Biochemist: The site's most distinctive residue is an aspartate on a strand, with other acidic residues and a hydrophobic patch nearby. The target is a nucleotidyltransferase domain-containing protein from Deinococci, possibly just one domain, and the binder is a nanobody, numbered sequentially.

Target: MFNLERASEQAREHRVKRLELFGSAARGTPNPGDYDFLVEFEPLPPLEHGRMYLGLLDALEKLCDAKVDLLERTAIQNPYFLSAIEADRKVLYAA

Starting binder: QVQLVESGGGSVQAGGSLRLSCAASGNTSSIKLMGWFRQAPGKEREGVAALIIKYGITYYADSVKGRFTVSLDNAKNTVYLQMNSLKPEDTALYYCAANRTTALFAMGLPGLIDYWGQGTQVTVSA

Backbone model:
Amino acid sequence: MFNLERASEQAREHRVKRLELFGSAARGTPNPGDYDFLVEFEPLPPLEHGRMYLGLLDALEKLCDAKVDLLERTAIQNPYFLSAIEADRKVLYAA
Amino acid sequence: QVQLVESGGGSVQAGGSLRLSCAASGNTSSIKLMGWFRQAPGKEREGVAALIIKYGITYYADSVKGRFTVSLDNAKNTVYLQMNSLKPEDTALYYCAANRTTALFAMGLPGLIDYWGQGTQVTVSA
């Protein structure tokens, strides 16, 4: 069970600049085994960045009642991966 | 409850190559990220290269980009680091690392790494 408004609230509370859903859940697959999110945080000091990442991960796992893979857009160096998920990506929050 | 065992370290002249291996055993289904750190004498442990298992997404430190390649043999639960064009400044103790999240920022925050290997020495002479 996934709630867009609740996910946007969690993104705001965790200093997120942009949050997107991709993969099978974004394509509308019923009962996806995992949820895949792409996140970009505000610029943050490293320790605060880690706290926000782990806090958001925990919150999203609770909202989805499922395992969550939370990938950071800025850490992905492979342009082929970003290209491959482009058609699936859905924006859930943008500051 | 995950053990990581490195191998492949040794001595080589500058310009040479080495391949490190890290075999994971135990509850390996929980691991989402595997990678390599290194620590030279008198320096802090630094992230070198990593791979997110599910997506094959790789990370490389700027100092090794283009020279090192991280790869995975999922059937053997083994991650490799191919190190080419080695330089004396690559001399360090190299550690295998594994995490239960896909958090690549952990490559800059060693305190967030869940599992460590024992380390294997790489020495590059001029």

Structural biologist: That is the target's Asp69, which the binder approaches through all its CDR loops. Every structure and outcome here is a computed prediction, untested by experiment.

Biochemist: Weaker or stronger: the predicted binding with K54Y?

Structural biologist: Weaker. The binder's Lys54, in CDR2, forms salt bridges with the target's Asp34, Asp36 and Asp69. Tyrosine makes no stable contact, perhaps because a bulky neutral ring suits this acidic cluster poorly.

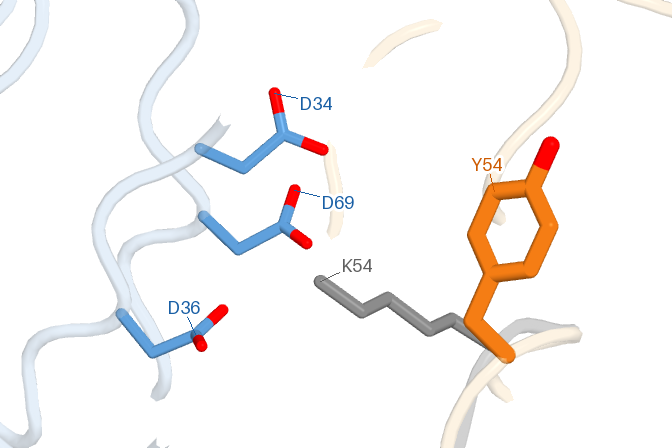
K54Y beside the target's Asp34, Asp36 and Asp69, with the old side chain gray, the new orange and target residues blue. These views use one predicted model apiece and draw its polar contacts as dashes; a bond that most other predictions lack is treated as absent in the text.

Biochemist: Does L104N, in CDR3, gain or lose predicted affinity?

Structural biologist: It loses affinity. Asparagine still meets the target's Ala75, but probably suits that methyl group less well than leucine. The binder's Tyr55 also loses its hydrogen bond to target Asp69, and Phe105 leaves target His49.

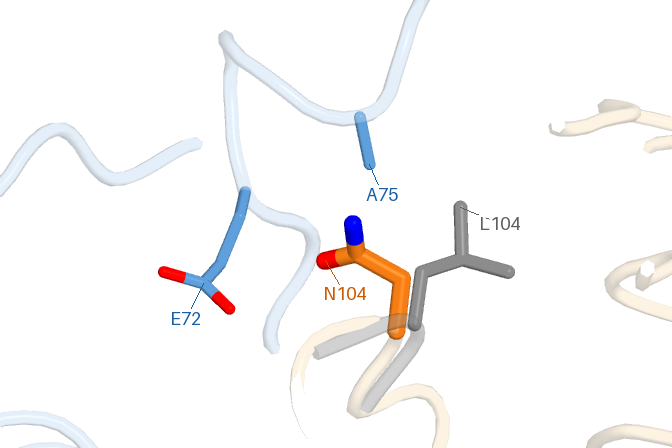
L104N with the target's Glu72 and Ala75.

Biochemist: Is modelled binding preserved, improved or reduced following Y55T+L109F?

Structural biologist: Greatly reduced, with no reliable bound arrangement. In the current lead, Tyr55 lies against the target's Phe22, Leu71 and Phe81 and hydrogen-bonds to Asp36 and Asp69, while binder Leu109 only grazes target Pro46. Losing the ring is the likelier cause, though both changed together.

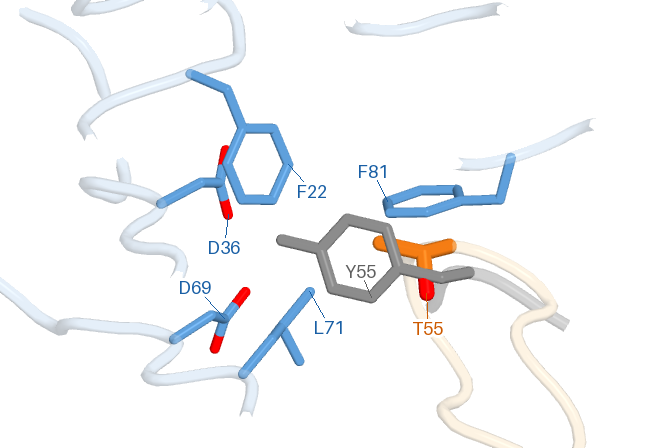
Y55T with the target's Phe22, Asp36, Asp69, Leu71 and Phe81.

Biochemist: With K54H+F105D, is predicted binding tightened or loosened?

Structural biologist: Much loosened, and the binder's placement becomes uncertain. Besides replacing the lysine, this puts a carboxylate where CDR3's Phe105 rests on the target's helical His49, Gly50 and Tyr53. Either could be costly.

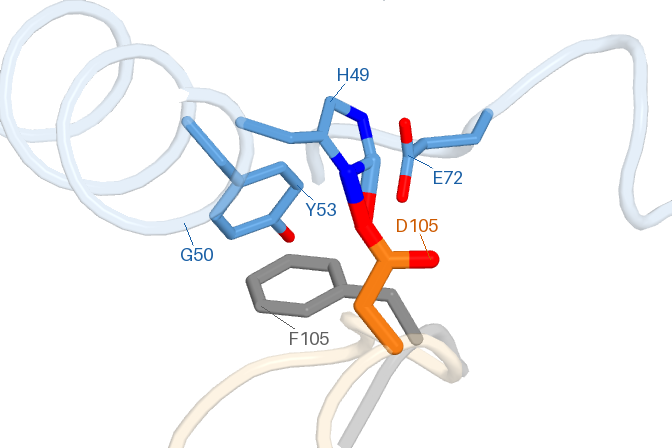
F105D with the target's His49, Gly50, Tyr53 and Glu72.

Biochemist: Weaker or stronger with K54F+T102K?

Structural biologist: Far weaker in the prediction, without a dependable complex. The binder's Thr102 hydrogen-bonds to the target's Tyr53 and Leu70 backbone and touches Leu71. Lysine may fit badly there, but the salt-bridging Lys54 is replaced too.

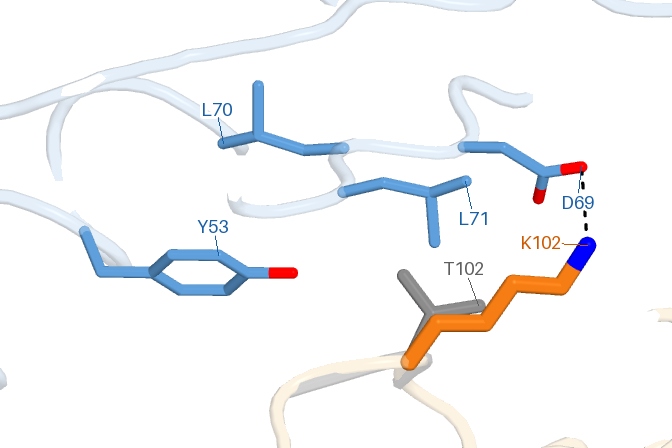
T102K with the target's Tyr53, Asp69, Leu70 and Leu71.

Biochemist: Does Y55E+T102V gain or lose affinity against the current lead?

Structural biologist: It is predicted to lose affinity. Binder Glu55 still touches the target's Leu71 and Phe81, but sits near Asp36 and Asp69, where repulsion is likely. Val102 trades threonine's hydrogen bonds for packing along target Asp69, Leu70 and Leu71, with unknown effect of its own.

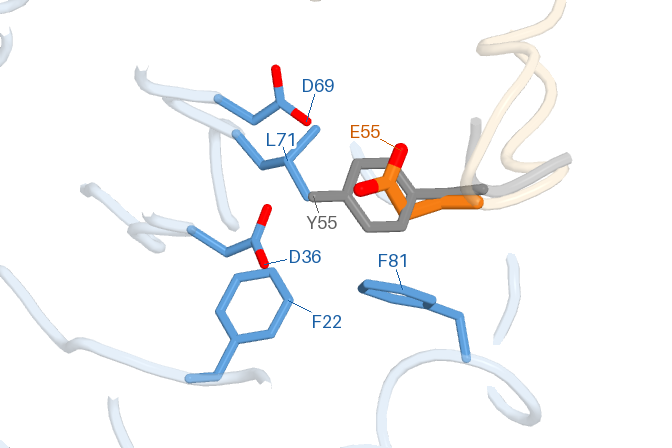
Y55E with the target's Phe22, Asp36, Asp69, Leu71 and Phe81.

Biochemist: Is binding preserved, improved or reduced following K54N+Y59Q?

Structural biologist: Roughly preserved in the model, and the current lead stays. The binder's salt bridges at 54 vanish, position 59 shifts from brushing target Gln77 to brushing Ala75, Ile52 gains target Leu71, and Leu104 leaves Ala75. These contacts don't explain the tie, but it suggests that lost charge alone cannot account for K54Y.

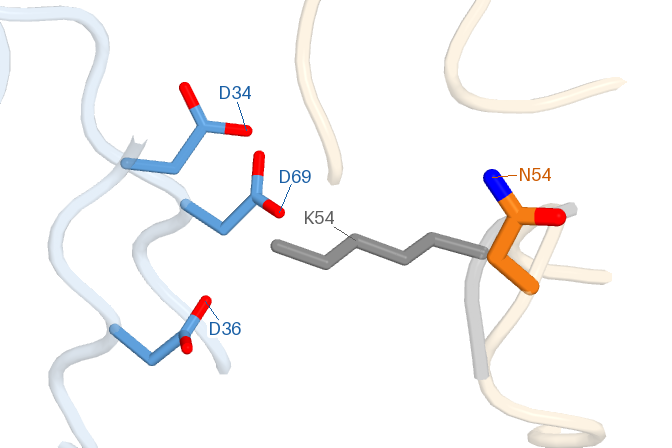
K54N with the target's Asp34, Asp36 and Asp69.

Biochemist: With Y55K+F105H, is binding tightened or loosened?

Structural biologist: Greatly loosened, by the look of the prediction. Binder Lys55 pairs with the target's Asp36 and Asp69, but Lys54 loses those same partners, and the ring's hydrophobic contacts disappear. Binder His105 gains a hydrogen bond to target Glu72 and leaves Gly50. The added charge seems merely to compete with its neighbour.

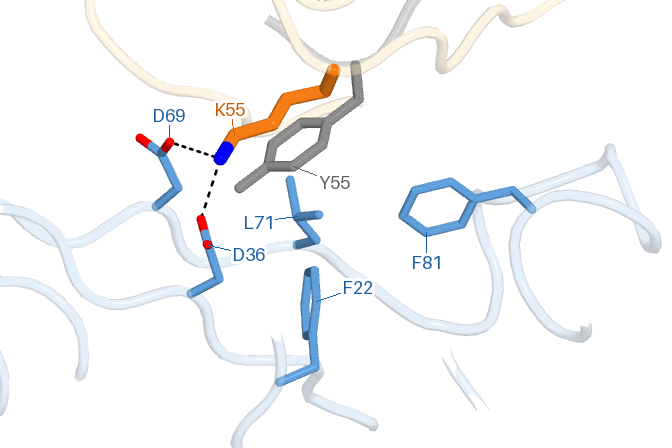
Y55K with the target's Phe22, Asp36, Asp69, Leu71 and Phe81.

Biochemist: Weaker or stronger: the binder with Y55V+A103W?

Structural biologist: Predicted to be much weaker, with no trustworthy placement. Valine may be too short to replace the ring, while tryptophan adds bulk where binder Ala103 meets target Tyr53. Their effects cannot be separated.

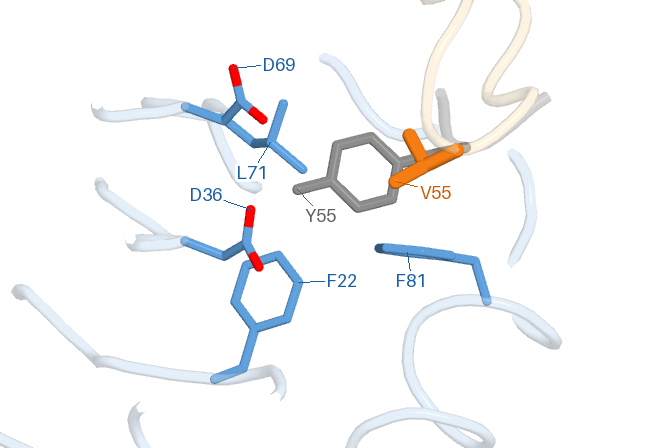
Y55V with the target's Phe22, Asp36, Asp69, Leu71 and Phe81.

Biochemist: Does A103G+L104I gain or lose predicted affinity?

Structural biologist: It gains affinity and becomes the current lead. The binder's Gly103 backbone hydrogen-bonds to target Tyr53, and the backbones of Ile104 and Phe105 do so to target Glu72. Ile104 keeps the contact with target Ala75, and Phe105 reaches target Leu54. CDR3 seems better seated, although Tyr55 loses its hydrogen bond to target Asp69.

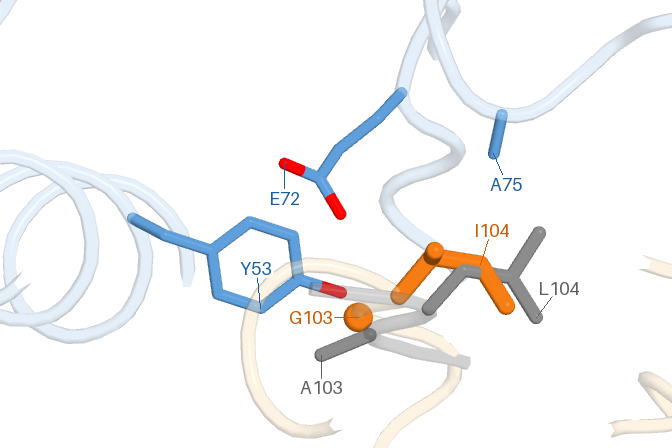
A103G+L104I with the target's Tyr53, Glu72 and Ala75.

Biochemist: Is modelled binding preserved, improved or reduced following I52T+I57M, in CDR2?

Structural biologist: Sharply reduced. Binder Thr52 gives up a marginal contact with target Leu71, while Met57 keeps the target's Leu71 and Phe81 and adds Ile76. Elsewhere, Lys54 loses target Asp34, and Phe105 loses packing against target His49 and Glu72. The isoleucines may help position the loop, since the local changes hardly explain this drop.

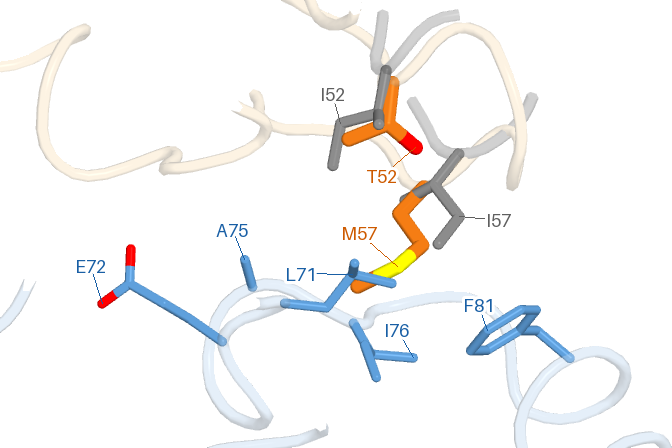
I52T+I57M with the target's Leu71, Ile76 and Phe81.

Biochemist: With T101L+G103Y, is predicted binding tightened or loosened?

Structural biologist: Seemingly neither, so the current lead stands. Binder Leu101 touches target Leu57, as threonine does. Tyr103 keeps the backbone bond to target Tyr53 and adds packing and hydrogen bonds at His49 and Gly50. Losses may offset that, including Ile104's backbone bond to target Glu72.

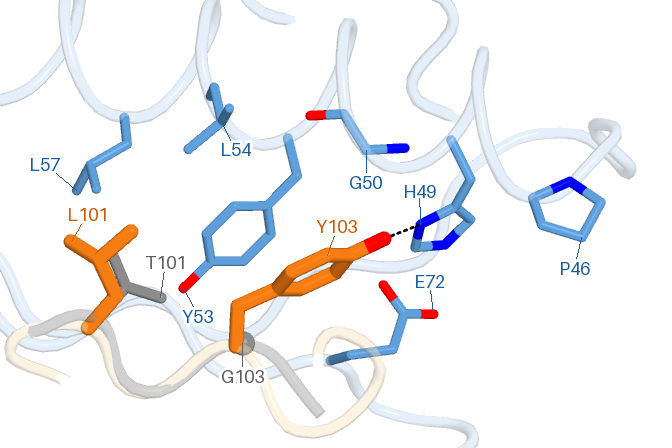
T101L+G103Y with the target's His49, Gly50, Tyr53 and Leu57.

Biochemist: Weaker or stronger with Y55F?

Structural biologist: Stronger in the prediction, and this design becomes the current lead. The ring keeps the target's Phe22, Asp69, Leu71 and Phe81, so the hydroxyl's bond to Asp36 appears dispensable. The binder's Tyr59 also settles against target Ala75 and Gln77, and the backbone of framework Tyr60 hydrogen-bonds to that glutamine.

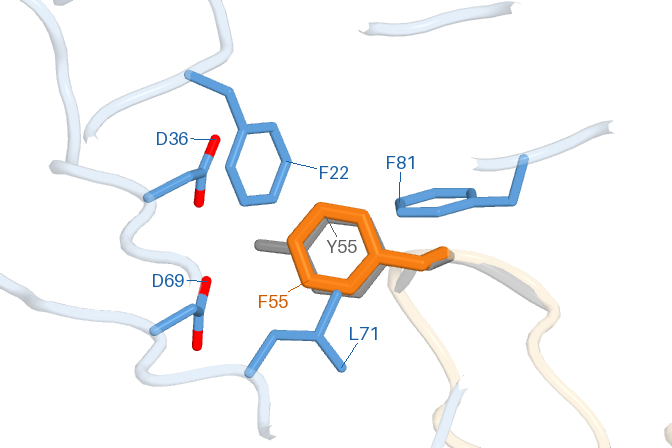
Y55F with the target's Phe22, Asp36, Asp69, Leu71 and Phe81.

Biochemist: Does F55V gain or lose affinity?

Structural biologist: It loses a great deal of predicted affinity. Valine retains the target's Leu71 and Phe81 but misses Phe22, Asp36 and Asp69, and binder Lys54 loses target Asp34. This isolated mutation suggests that hydrophobicity is insufficient without the ring's reach.

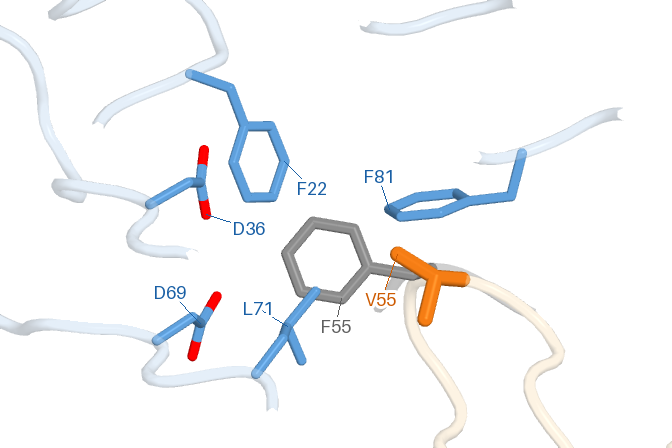
F55V with the target's Phe22, Asp36, Asp69, Leu71 and Phe81.

Biochemist: Is predicted binding preserved, improved or reduced following G103A?

Structural biologist: Reduced. Alanine rests against target Tyr53 instead of hydrogen-bonding through its backbone, and binder Ile104 loses its backbone bond to target Glu72. Glycine therefore helps in its own right, probably through loop geometry rather than smallness, since tyrosine is tolerated alongside T101L.

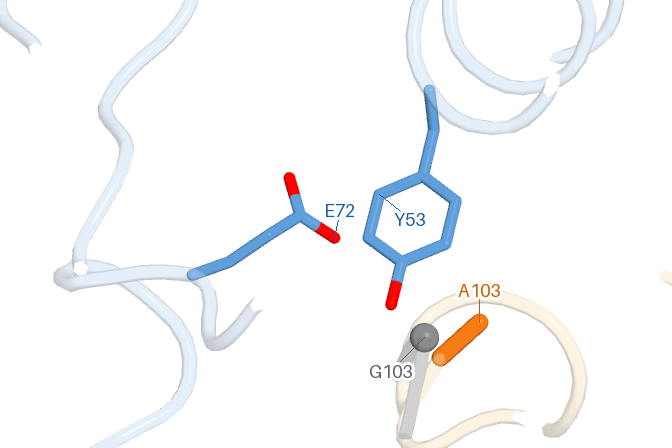
G103A with the target's Tyr53 and Glu72.

Biochemist: With T102L+L112F, is binding tightened or loosened?

Structural biologist: Tightened, by the look of the model, making this the current lead. Binder Leu102 exchanges hydrogen bonds for packing along the target's Asp69, Leu70 and Leu71. Phe112 reaches the target's helical Leu47 and Leu54, where the old leucine had no lasting contact. Both plausibly bury more nonpolar surface, but neither can be credited alone.

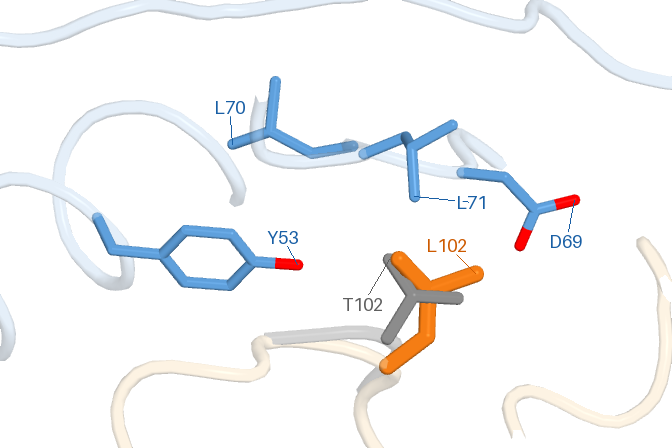
T102L with the target's Tyr53, Asp69, Leu70 and Leu71.

Biochemist: Weaker or stronger: the binder with K32F+T101P?

Structural biologist: Far weaker, as predicted. CDR1's Lys32 forms a salt bridge with target Asp69, whereas phenylalanine only leans on target Lys67. Proline shifts binder position 101 from the target's Leu57 to Leu54 and may distort CDR3. Either could be responsible.

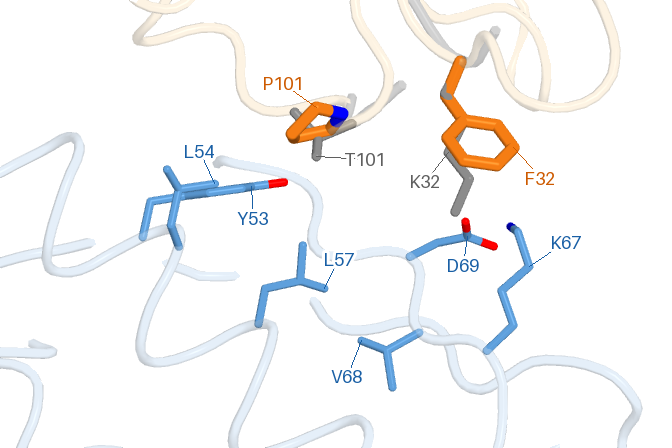
K32F+T101P with the target's Leu54, Leu57, Lys67 and Asp69.

Biochemist: Which design comes out best overall?

Structural biologist: The one carrying Y55F+T102L+A103G+L104I+L112F. It is predicted to bind far better than the start, with a confidently modelled interface.

Final binder: QVQLVESGGGSVQAGGSLRLSCAASGNTSSIKLMGWFRQAPGKEREGVAALIIKFGITYYADSVKGRFTVSLDNAKNTVYLQMNSLKPEDTALYYCAANRTLGIFAMGLPGFIDYWGQGTQVTVSA

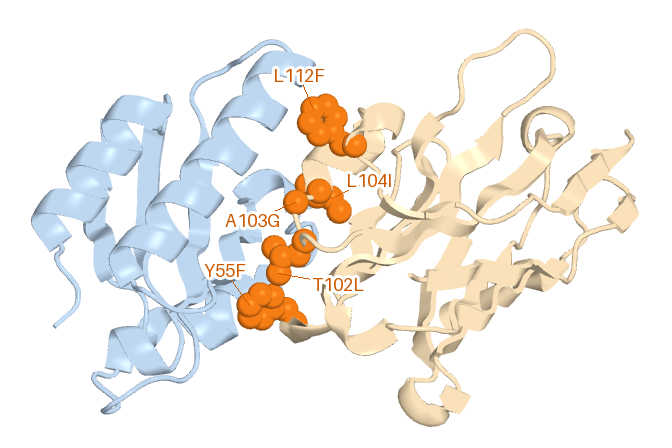
The final complex, with the target pale blue, the binder pale orange and side chains that differ from the start as orange spheres.

Biochemist: What does this target want from a binder?

Structural biologist: The predictions favor an aromatic ring at binder position 55, preferably phenylalanine, spanning the target's Phe22, Phe81 and neighbouring aspartates. Binder Lys32 and Lys54 complement that acidic cluster, though asparagine at 54 is tolerated alongside Y59Q. Binder Ile57 covers target Leu71 and Phe81.

In CDR3, they favor Gly103 and a hydrophobic residue at 104, with backbone hydrogen bonds to the target's Tyr53 and Glu72. Around these, binder Leu102 lies along the target strand, while Phe105 and Phe112 cover the helical surface.

They disfavor short or charged side chains at binder position 55, rings at 54, asparagine at 104 and alanine at 103. Replacing the binder's Lys32, Ile52, Ile57 or Phe105, or putting proline at 101, also looks risky, although that evidence comes only from paired mutations.